A phenylalanine sat in a loop just beyond the first helix of the target, a GntR C-terminal domain-containing protein from Actinomycetes. Around it lay a largely hydrophobic surface, edged with charged side chains, against which a 64-residue minibinder of three helices had been placed. Every structure and every effect on binding described here was predicted by computation, and none was measured.

The target sequence was: MSATPVREGLLTLRSEGFVETVPRRGFLVLPFTRQDVRDLFWVQPQLAGELASRAAKRITRHQIDDLRMSLEEHQKAIMRRDGDEIASRGHAFHRKINIAADSPRLAQLLDSVVTNLPNRLYAVVDGHISTTEVDHPLLLDALNRRASNKARALMEAHILDGADHLIAELELRGLWAVSRAEVI

The starting binder was: MRKPSKEQKLLGALMVISEIVIFLLGDKPTKTSITLKKAYDEASAILKADGFDPKEVMKYVQNN

The predicted pose of the binder on its target:
Amino acid sequence: MSATPVREGLLTLRSEGFVETVPRRGFLVLPFTRQDVRDLFWVQPQLAGELASRAAKRITRHQIDDLRMSLEEHQKAIMRRDGDEIASRGHAFHRKINIAADSPRLAQLLDSVVTNLPNRLYAVVDGHISTTEVDHPLLLDALNRRASNKARALMEAHILDGADHLIAELELRGLWAVSRAEVI
Amino acid sequence: MRKPSKEQKLLGALMVISEIVIFLLGDKPTKTSITLKKAYDEASAILKADGFDPKEVMKYVQNN
Repeated sequence: MSATPVREGLLTLRSEGFVETVPRRGFLVLPFTRQDVRDLFWVQPQLAGELASRAAKRITRHQIDDLRMSLEEHQKAIMRRDGDEIASRGHAFHRKINIAADSPRLAQLLDSVVTNLPNRLYAVVDGHISTTEVDHPLLLDALNRRASNKARALMEAHILDGADHLIAELELRGLWAVSRAEVI
Repeated sequence: MRKPSKEQKLLGALMVISEIVIFLLGDKPTKTSITLKKAYDEASAILKADGFDPKEVMKYVQNN
């Protein structure tokens, strides 16, 4: 039986983290609030900054080359104006840095913080062209120079700046605290 | 406005979230943005057929 546009939309929003299925009960919209966003962005820059600092000390030449390639692919996605790819490549750049920190428990803690907010909202942070075009090359340079304190400061500021942008966009569009809702 | 049912609230929530996700995906159409736009339009039509103003249901789910 063909799925209705509404049902297909709900499944798509599930894959984006805004909706979950409850077996035999239908769909449940996952709430998040202005305070939830601010709390996650209070914790996130501290964890990511420490991972960037450690990455600067531990990153290998191969990992630097991989980051450089990742940055090039991100810039190509920007030129194509491919929103999904822009967000994906922005996220991939951060993930590669976190891996280079060789700190699996700390990276796991950051991941748990990140997954408390739908992935698409993080795409705003990672896909915001004016900040990523400036900040990502600066981060790569700091990592290449093994400037651990600089890498920390750049990552913290980058995430906080992205958070301010996200909050401003959500205020303009009026999305906060979407009610829990179920339908079979 | 009378109180929307659980199903009508879900449609309103779908519309709010779909609009935001479409915004986040940018100007170029994607498979995701096309799917969500169709979902938004159908949800709006269903709410109108039920005697609701879809924008008021969207406000309701954002405030409750």

In the starting model, the binder's first helix ran across the site, with I17 and V21 against that phenylalanine, target F18. Its second helix lay along the target's N-terminal helix, and its C-terminal end made hydrogen bonds near the target's own C-terminus. Each variant was built on the incumbent, the best design up to that point, and compared with it.

The first variant carried Y60V, in the binder's third helix, where the tyrosine only grazed target S179. The mutation left an equally good binder in the prediction, so the starting design remained the incumbent. Valine made the same glancing contact, suggesting that the aromatic ring had contributed little to the interface.

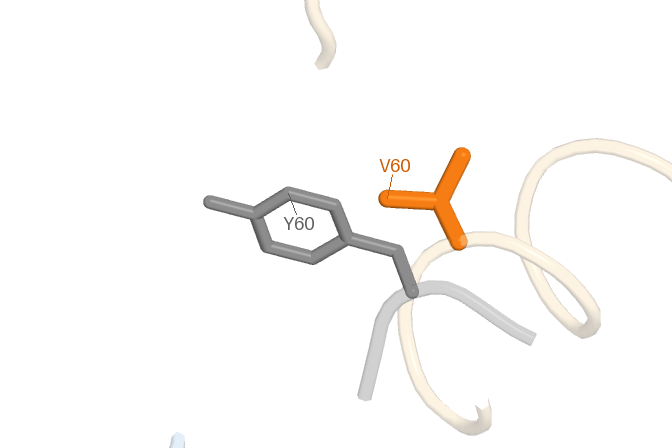
Y60V is shown with no target residue near enough to draw; in the close-ups, old side chains are gray, new ones orange and target residues blue. In every panel, a dashed line is a polar contact in that particular model; the discussion ignores those that don't recur across predictions.

Next came E7H and S18I in the first helix, with A39L in the second. All the original residues were on the margins: E7 brushed target V183, S18 target L13, and A39 target P5, V6 and G9. When these mutations were introduced, predicted binding was greatly weakened, and they were dropped. The binder could no longer be placed reliably, so there were no new contacts to interpret and no way to assign blame.

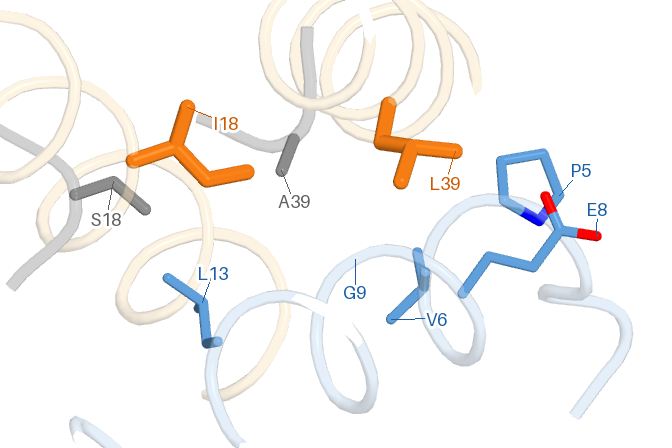
A39L and S18I are shown with target P5, V6, E8, G9 and L13.

Another variant combined V21N, L36I and A39E. Binder V21 rested against target F18, L36 covered target G9, T12 and L13, and A39 lay at the edge of the same target helix. The predicted affinity trailed the incumbent's by a wide margin, again without a trustworthy binding mode. An amide and a carboxylate may have been costly beside hydrophobic surfaces, and isoleucine may have fitted differently from leucine, but these effects could not be separated.

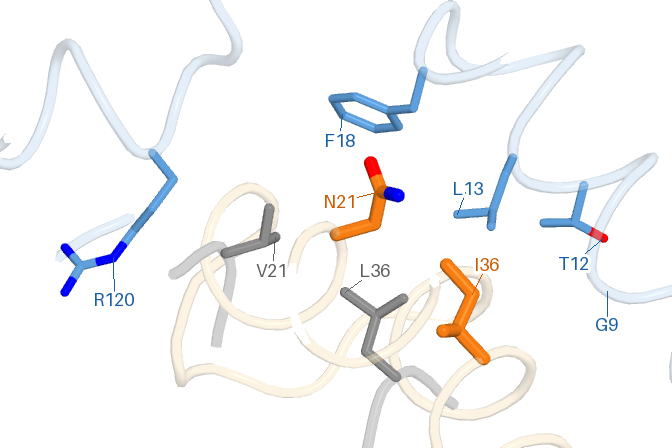
L36I and V21N are shown with target G9, T12, L13, F18 and R120.

V21L changed the valine beside target F18 on its own. When it was modeled, the complex was essentially unaffected, and the valine stayed. Leucine kept the F18 contact, while binder V16 gained target V178 and binder L36 lost target G9. The position apparently accepted a somewhat larger aliphatic side chain without profiting from it.

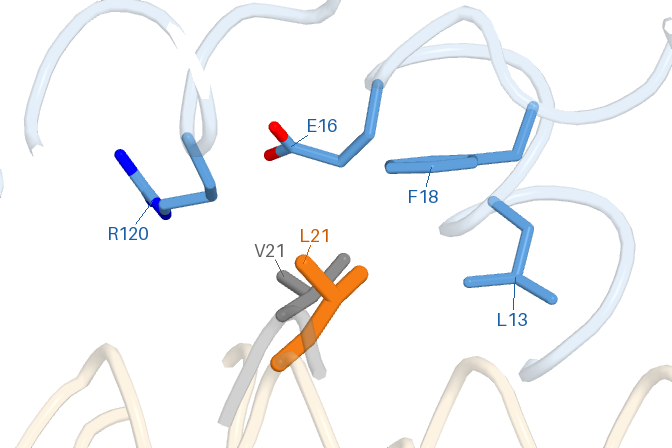
V21L is shown with target L13, E16, F18 and R120.

A39M replaced the second-helix alanine that skimmed target P5, V6 and G9. It gave a stronger predicted binder, which became the incumbent. Methionine lay firmly against those residues and reached target L13, probably because its flexible, nonpolar chain could settle into the space beside the small glycine. The first helix adjusted too: binder L24 gained target F18 and V16 gained target V178, while binder L14 lost target V6 and L13.

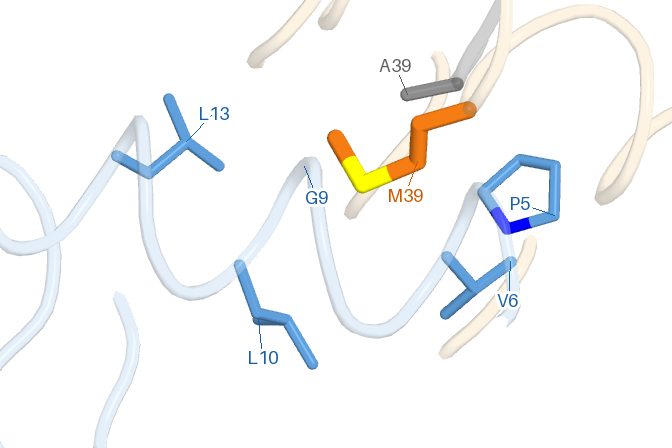
A39M is shown with target P5, V6, G9, L10 and L13.

A13S added a hydroxyl to a first-helix alanine in light contact with target V178. With it in the incumbent, modeled binding was weakened, and the variant was set aside. Serine only brushed target S179, and binder L24 lost target F18. The hydroxyl had no evident partner to repay its desolvation, although such sparse contacts offered little firm explanation.

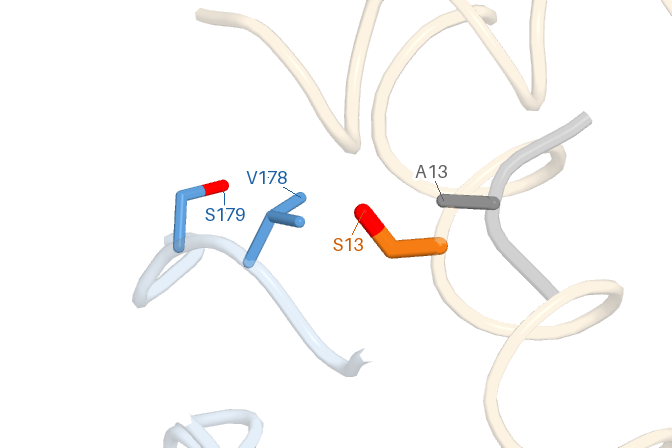
A13S is shown with target V178 and S179.

F23Y, L24V and E42K were then tested together. Binder F23 lay against target E169 and R173, and L24 against target F18 and V124. Binder E42 contacted target P5 and V6 and hydrogen-bonded to the V6 backbone. The computed affinity fell far below the incumbent's, and the complex had no dependable arrangement. Shortening L24 could have removed useful packing, and lysine could not accept a hydrogen bond as glutamate did, but no mutation was examined alone.

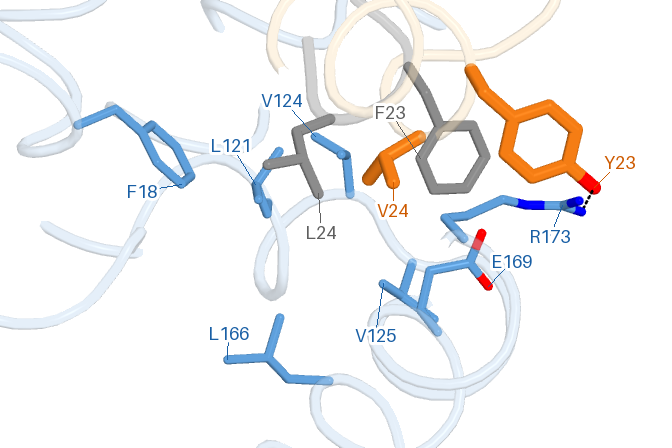
L24V and F23Y are shown with target F18, L121, V124, V125, L166, E169 and R173.

A13F put an aromatic ring in place of the alanine near target V178. When it was modeled, the complex was strongly destabilized, so the incumbent stood. For all its size, phenylalanine merely skirted target V178 and S179, and binder V16 lost its contact with V178. The ring seemed to find no pocket in this arrangement and may have disturbed its neighbor's packing.

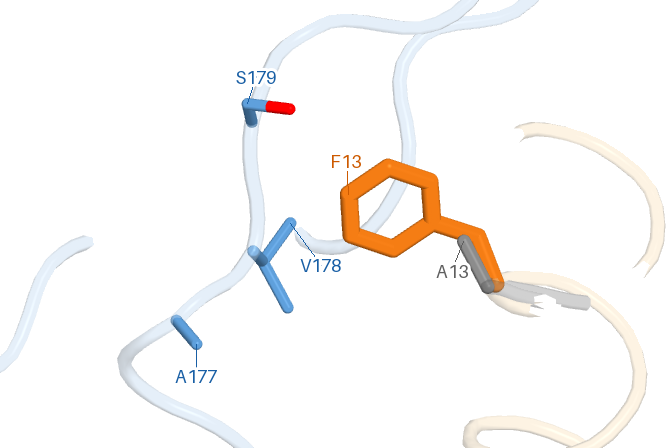
A13F is shown with target A177, V178 and S179.

The following variant combined A13S, M39A and A43I. Binder A13 was close to target V178, M39 covered target P5, V6, G9 and L13, and A43, a helical turn further along, just reached target V6. Together the mutations produced a stronger predicted binder, and all were carried into the new incumbent. Isoleucine now sat against target V6, while S13 and A39 made only light contacts. Binder L10 gained target V29, and binder E42 lost its backbone hydrogen bond. Since A13S alone had hurt and M39A undid an earlier gain, hydrophobic cover from I43 was a plausible contributor, but only the combination was shown to help.

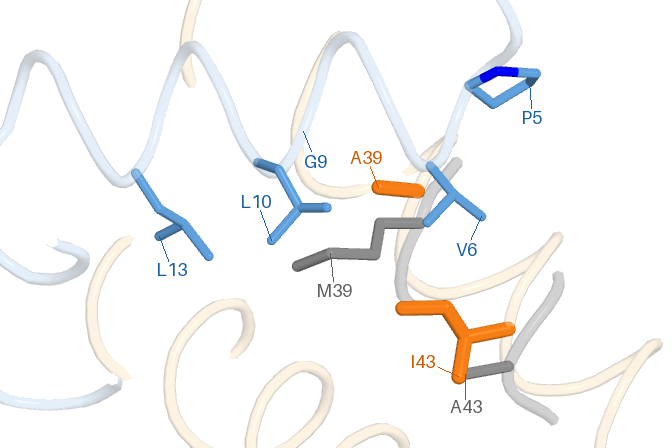
M39A and A43I are shown with target P5, V6, G9, L10 and L13.

K28S altered the loop after the binder's first helix, where the lysine lay against target D82 and formed a salt bridge with it. Predicted binding was essentially unchanged, and the lysine was retained. Serine made no persistent contact with the target. The bridge therefore seemed to be worth little, as is common for ion pairs that compete with water.

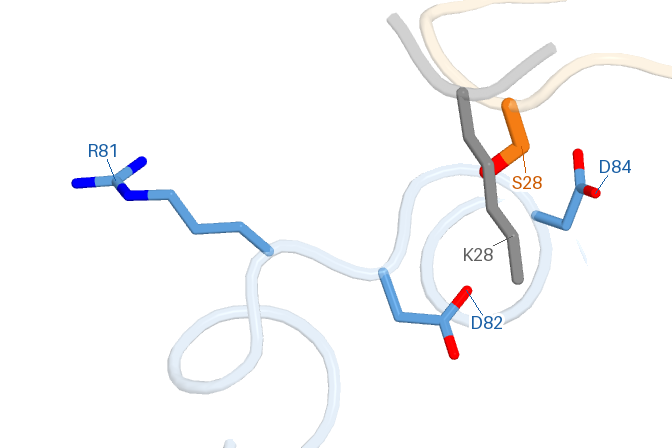
K28S is shown with target R81, D82 and D84.

I20W replaced a first-helix isoleucine that contacted target R173 and L175. The predicted affinity exceeded the incumbent's, and this variant took its place. Tryptophan kept those partners, extended to target F18, L121 and L170, and hydrogen-bonded to target E169. The indole probably suited this pocket because it offered a broad nonpolar face along with an NH for the acidic rim. Elsewhere, binder S13 replaced binder L10 against target V29, binder F23 lost target E169, and binder L25 gained a backbone hydrogen bond with target G83.

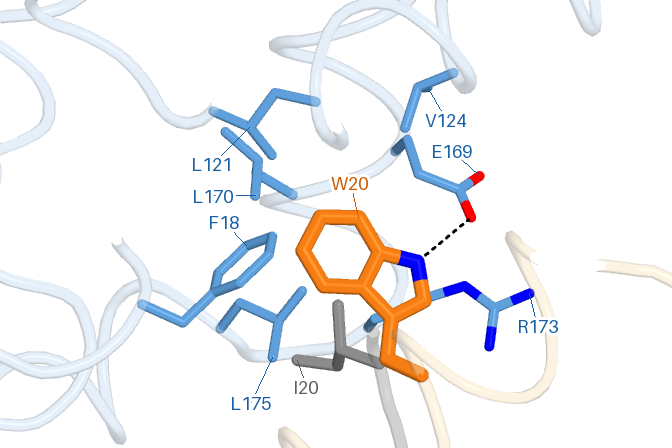
I20W is shown with target F18, L121, V124, E169, L170, R173 and L175.

L36M exchanged the second-helix leucine that lay across target G9, T12 and L13. In the model the complex was greatly destabilized, and leucine was kept. Methionine reached the same residues, and although binder T32 lost target T12, the first helix picked up contacts. The contacts thus did not explain so large a loss. Leucine's particular shape may have mattered, which would also fit the poor showing of the earlier variant containing L36I.

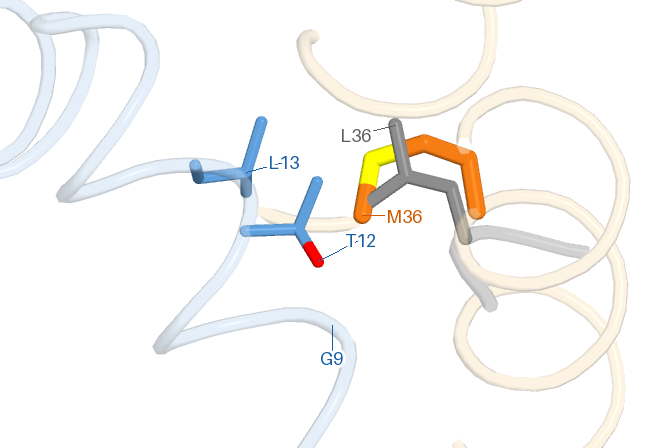
L36M is shown with target G9, T12 and L13.

S13Y, I17A and V61H came as a set. Binder S13 contacted target V29, I17 was nestled among target L13, F18, V29 and V178, and V61 lightly met target A177 and V178. The set left a weaker predicted binder and was not adopted. Tyrosine contacted target V29 and L175 and hydrogen-bonded to the backbone of target F18 and L30, while histidine bonded to the backbone of target G174. Alanine, however, retained only target L13. The new hydrogen bonds may have been too little to compensate for hollowing out the hydrophobic center.

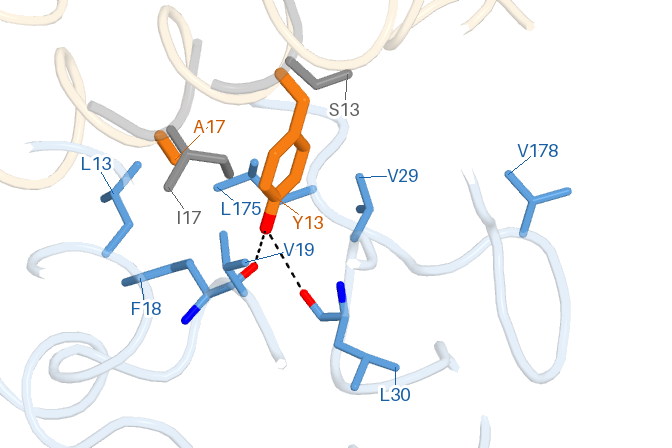
I17A and S13Y are shown with target L13, F18, V19, V29, L30, L175 and V178.

T32E placed a carboxylate in the second helix, where threonine rested on target T12. With this mutation, computed binding stayed about the same, and the incumbent was unchanged. Glutamate preserved the T12 contact but came close to the like charges of target E16 and D84. Any repulsion was apparently mild, or was offset by a new contact between binder V21 and target L13.

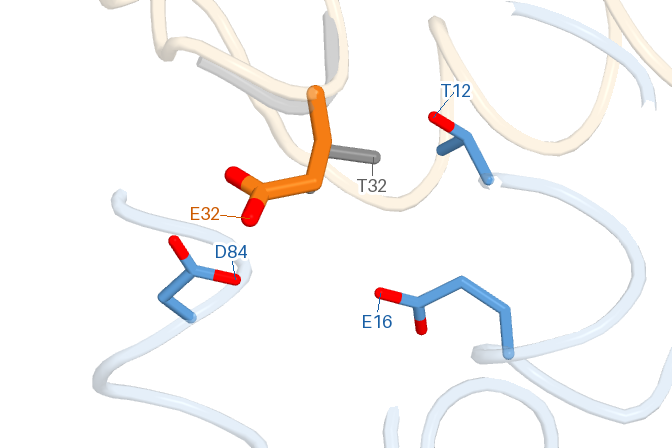
T32E is shown with target T12, E16 and D84.

Another set comprised L24Y, E42K and I43E. Binder L24 lay against target R120 and V124, E42 against target P5 and V6, and I43 against V6. Its predicted affinity trailed the incumbent's, and it was discarded. Tyrosine kept target V124 and hydrogen-bonded to target E169, but binder W20 lost target L170 and binder F23 lost target R173. K42 and E43 retained their predecessors' partners. Crowding near the tryptophan or a charge against the nonpolar V6 could each have contributed, as could E42K, which had also appeared in an earlier losing variant.

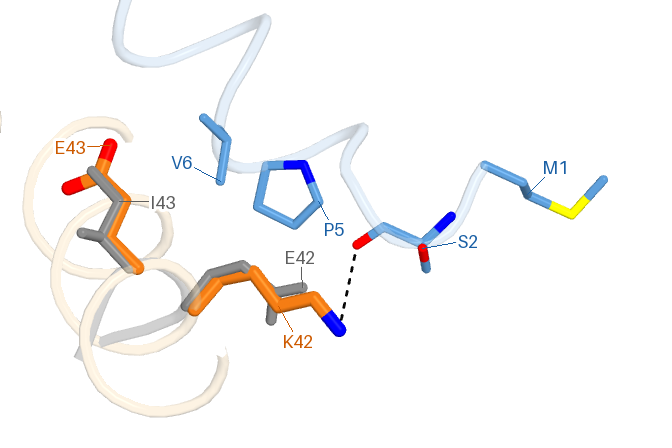
E42K and I43E are shown with target M1, S2, P5 and V6.

I17A was also combined with T30Y and V61I. Binder I17 bridged target L13, F18, V29 and V178, whereas the loop residue T30 only approached target D84, and V61 grazed target A177 and V178. The modeled complex was severely destabilized, leaving the incumbent in place. Alanine again kept only target L13, tyrosine found no lasting partner, and I61 settled against target V178. The backbone bond from binder L25 to target G83 disappeared, as did a salt bridge from binder D27 to target R81. Both variants containing I17A had lost ground, which cast suspicion on it without isolating it.

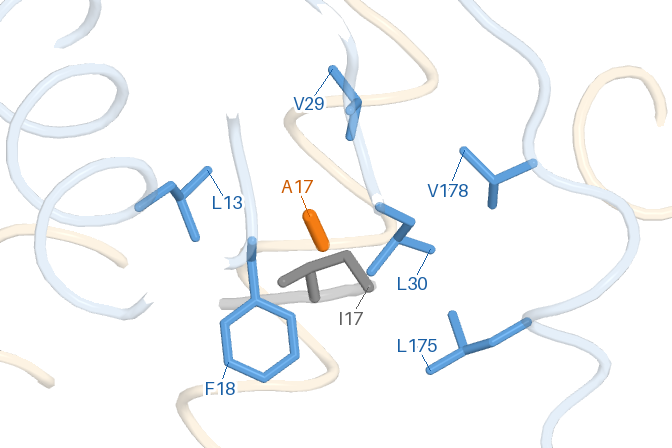
I17A is shown with target L13, F18, V29, L30, L175 and V178.

Q62F replaced a third-helix glutamine that hydrogen-bonded to the backbone of target R173. It gave a weaker binder in the prediction and was not kept. Phenylalanine lay against target R173 and G174 but could not make that bond. This stretch of backbone seemed better served by a polar partner than by nonpolar cover.

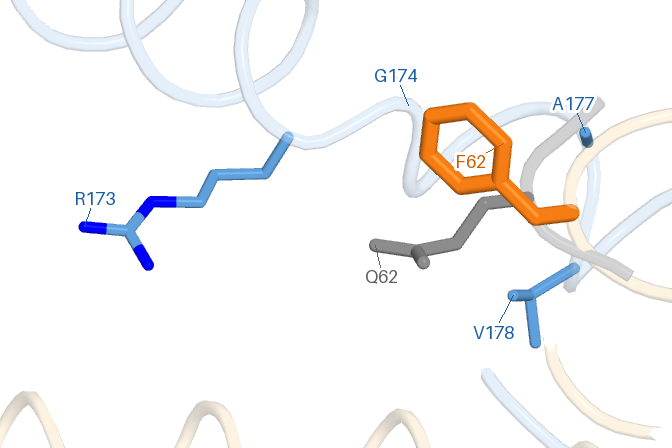
Q62F is shown with target R173, G174, A177 and V178.

K28R changed the loop lysine that paired with target D82. When it was introduced, predicted binding was essentially unchanged, and lysine remained. Arginine formed the same salt bridge. Together with the serine result, this suggested that the position was largely indifferent to charge and length.

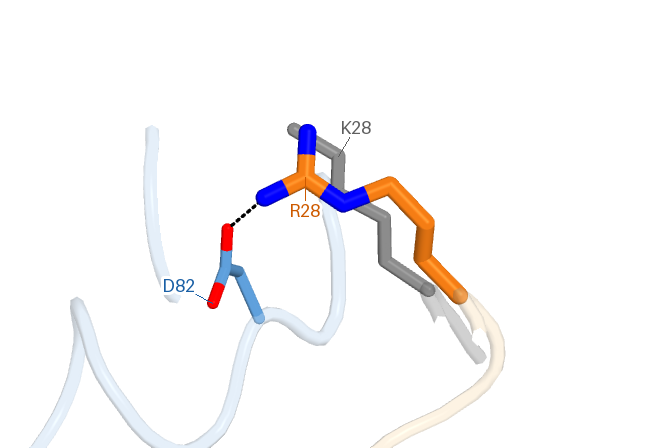
K28R is shown with target D82.

The best design overall was the one established by I20W, and it differed from the start by A13S, I20W and A43I. Its interface was modeled with confidence, and its predicted binding was far better than that of the starting design.

Its sequence was: MRKPSKEQKLLGSLMVISEWVIFLLGDKPTKTSITLKKAYDEISAILKADGFDPKEVMKYVQNN

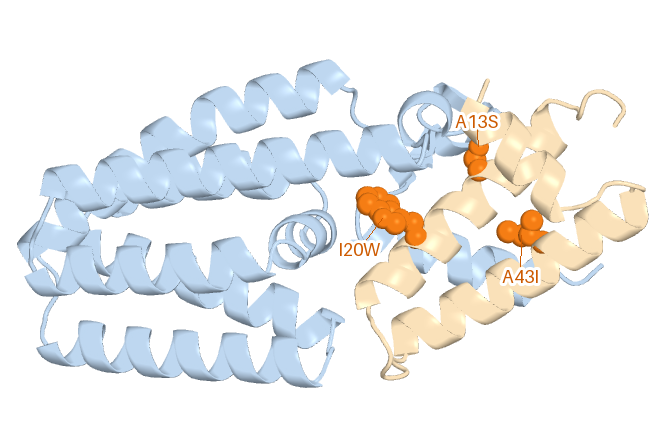
The whole final complex is shown with the target pale blue, the binder pale orange and the side chains that differ from the start as orange spheres.

The predictions favored a hydrophobic face on the binder's first helix, centered on target F18. The clearest preference was for tryptophan at binder position 20, filling the pocket formed by target F18, L121, L170, R173 and L175 while hydrogen-bonding to target E169. Beside it, valine or leucine served at position 21. Less directly, the combined variants supported keeping I17, F23 and L24. Along the target's N-terminal helix, the models favored leucine at binder position 36 and added nonpolar cover for target V6, supplied by methionine at 39 in one design and isoleucine at 43 in the final one. At binder position 62 they preferred a side chain able to hydrogen-bond to the target backbone.

The predictions argued against methionine at binder position 36 and phenylalanine at 13 or 62, and serine at 13 was acceptable only in combination. More tentatively, they discouraged shrinking the central hydrophobic residues or adding charge beside target V6. Binder positions 28, 32 and 60 tolerated the substitutions tried, with no predicted gain.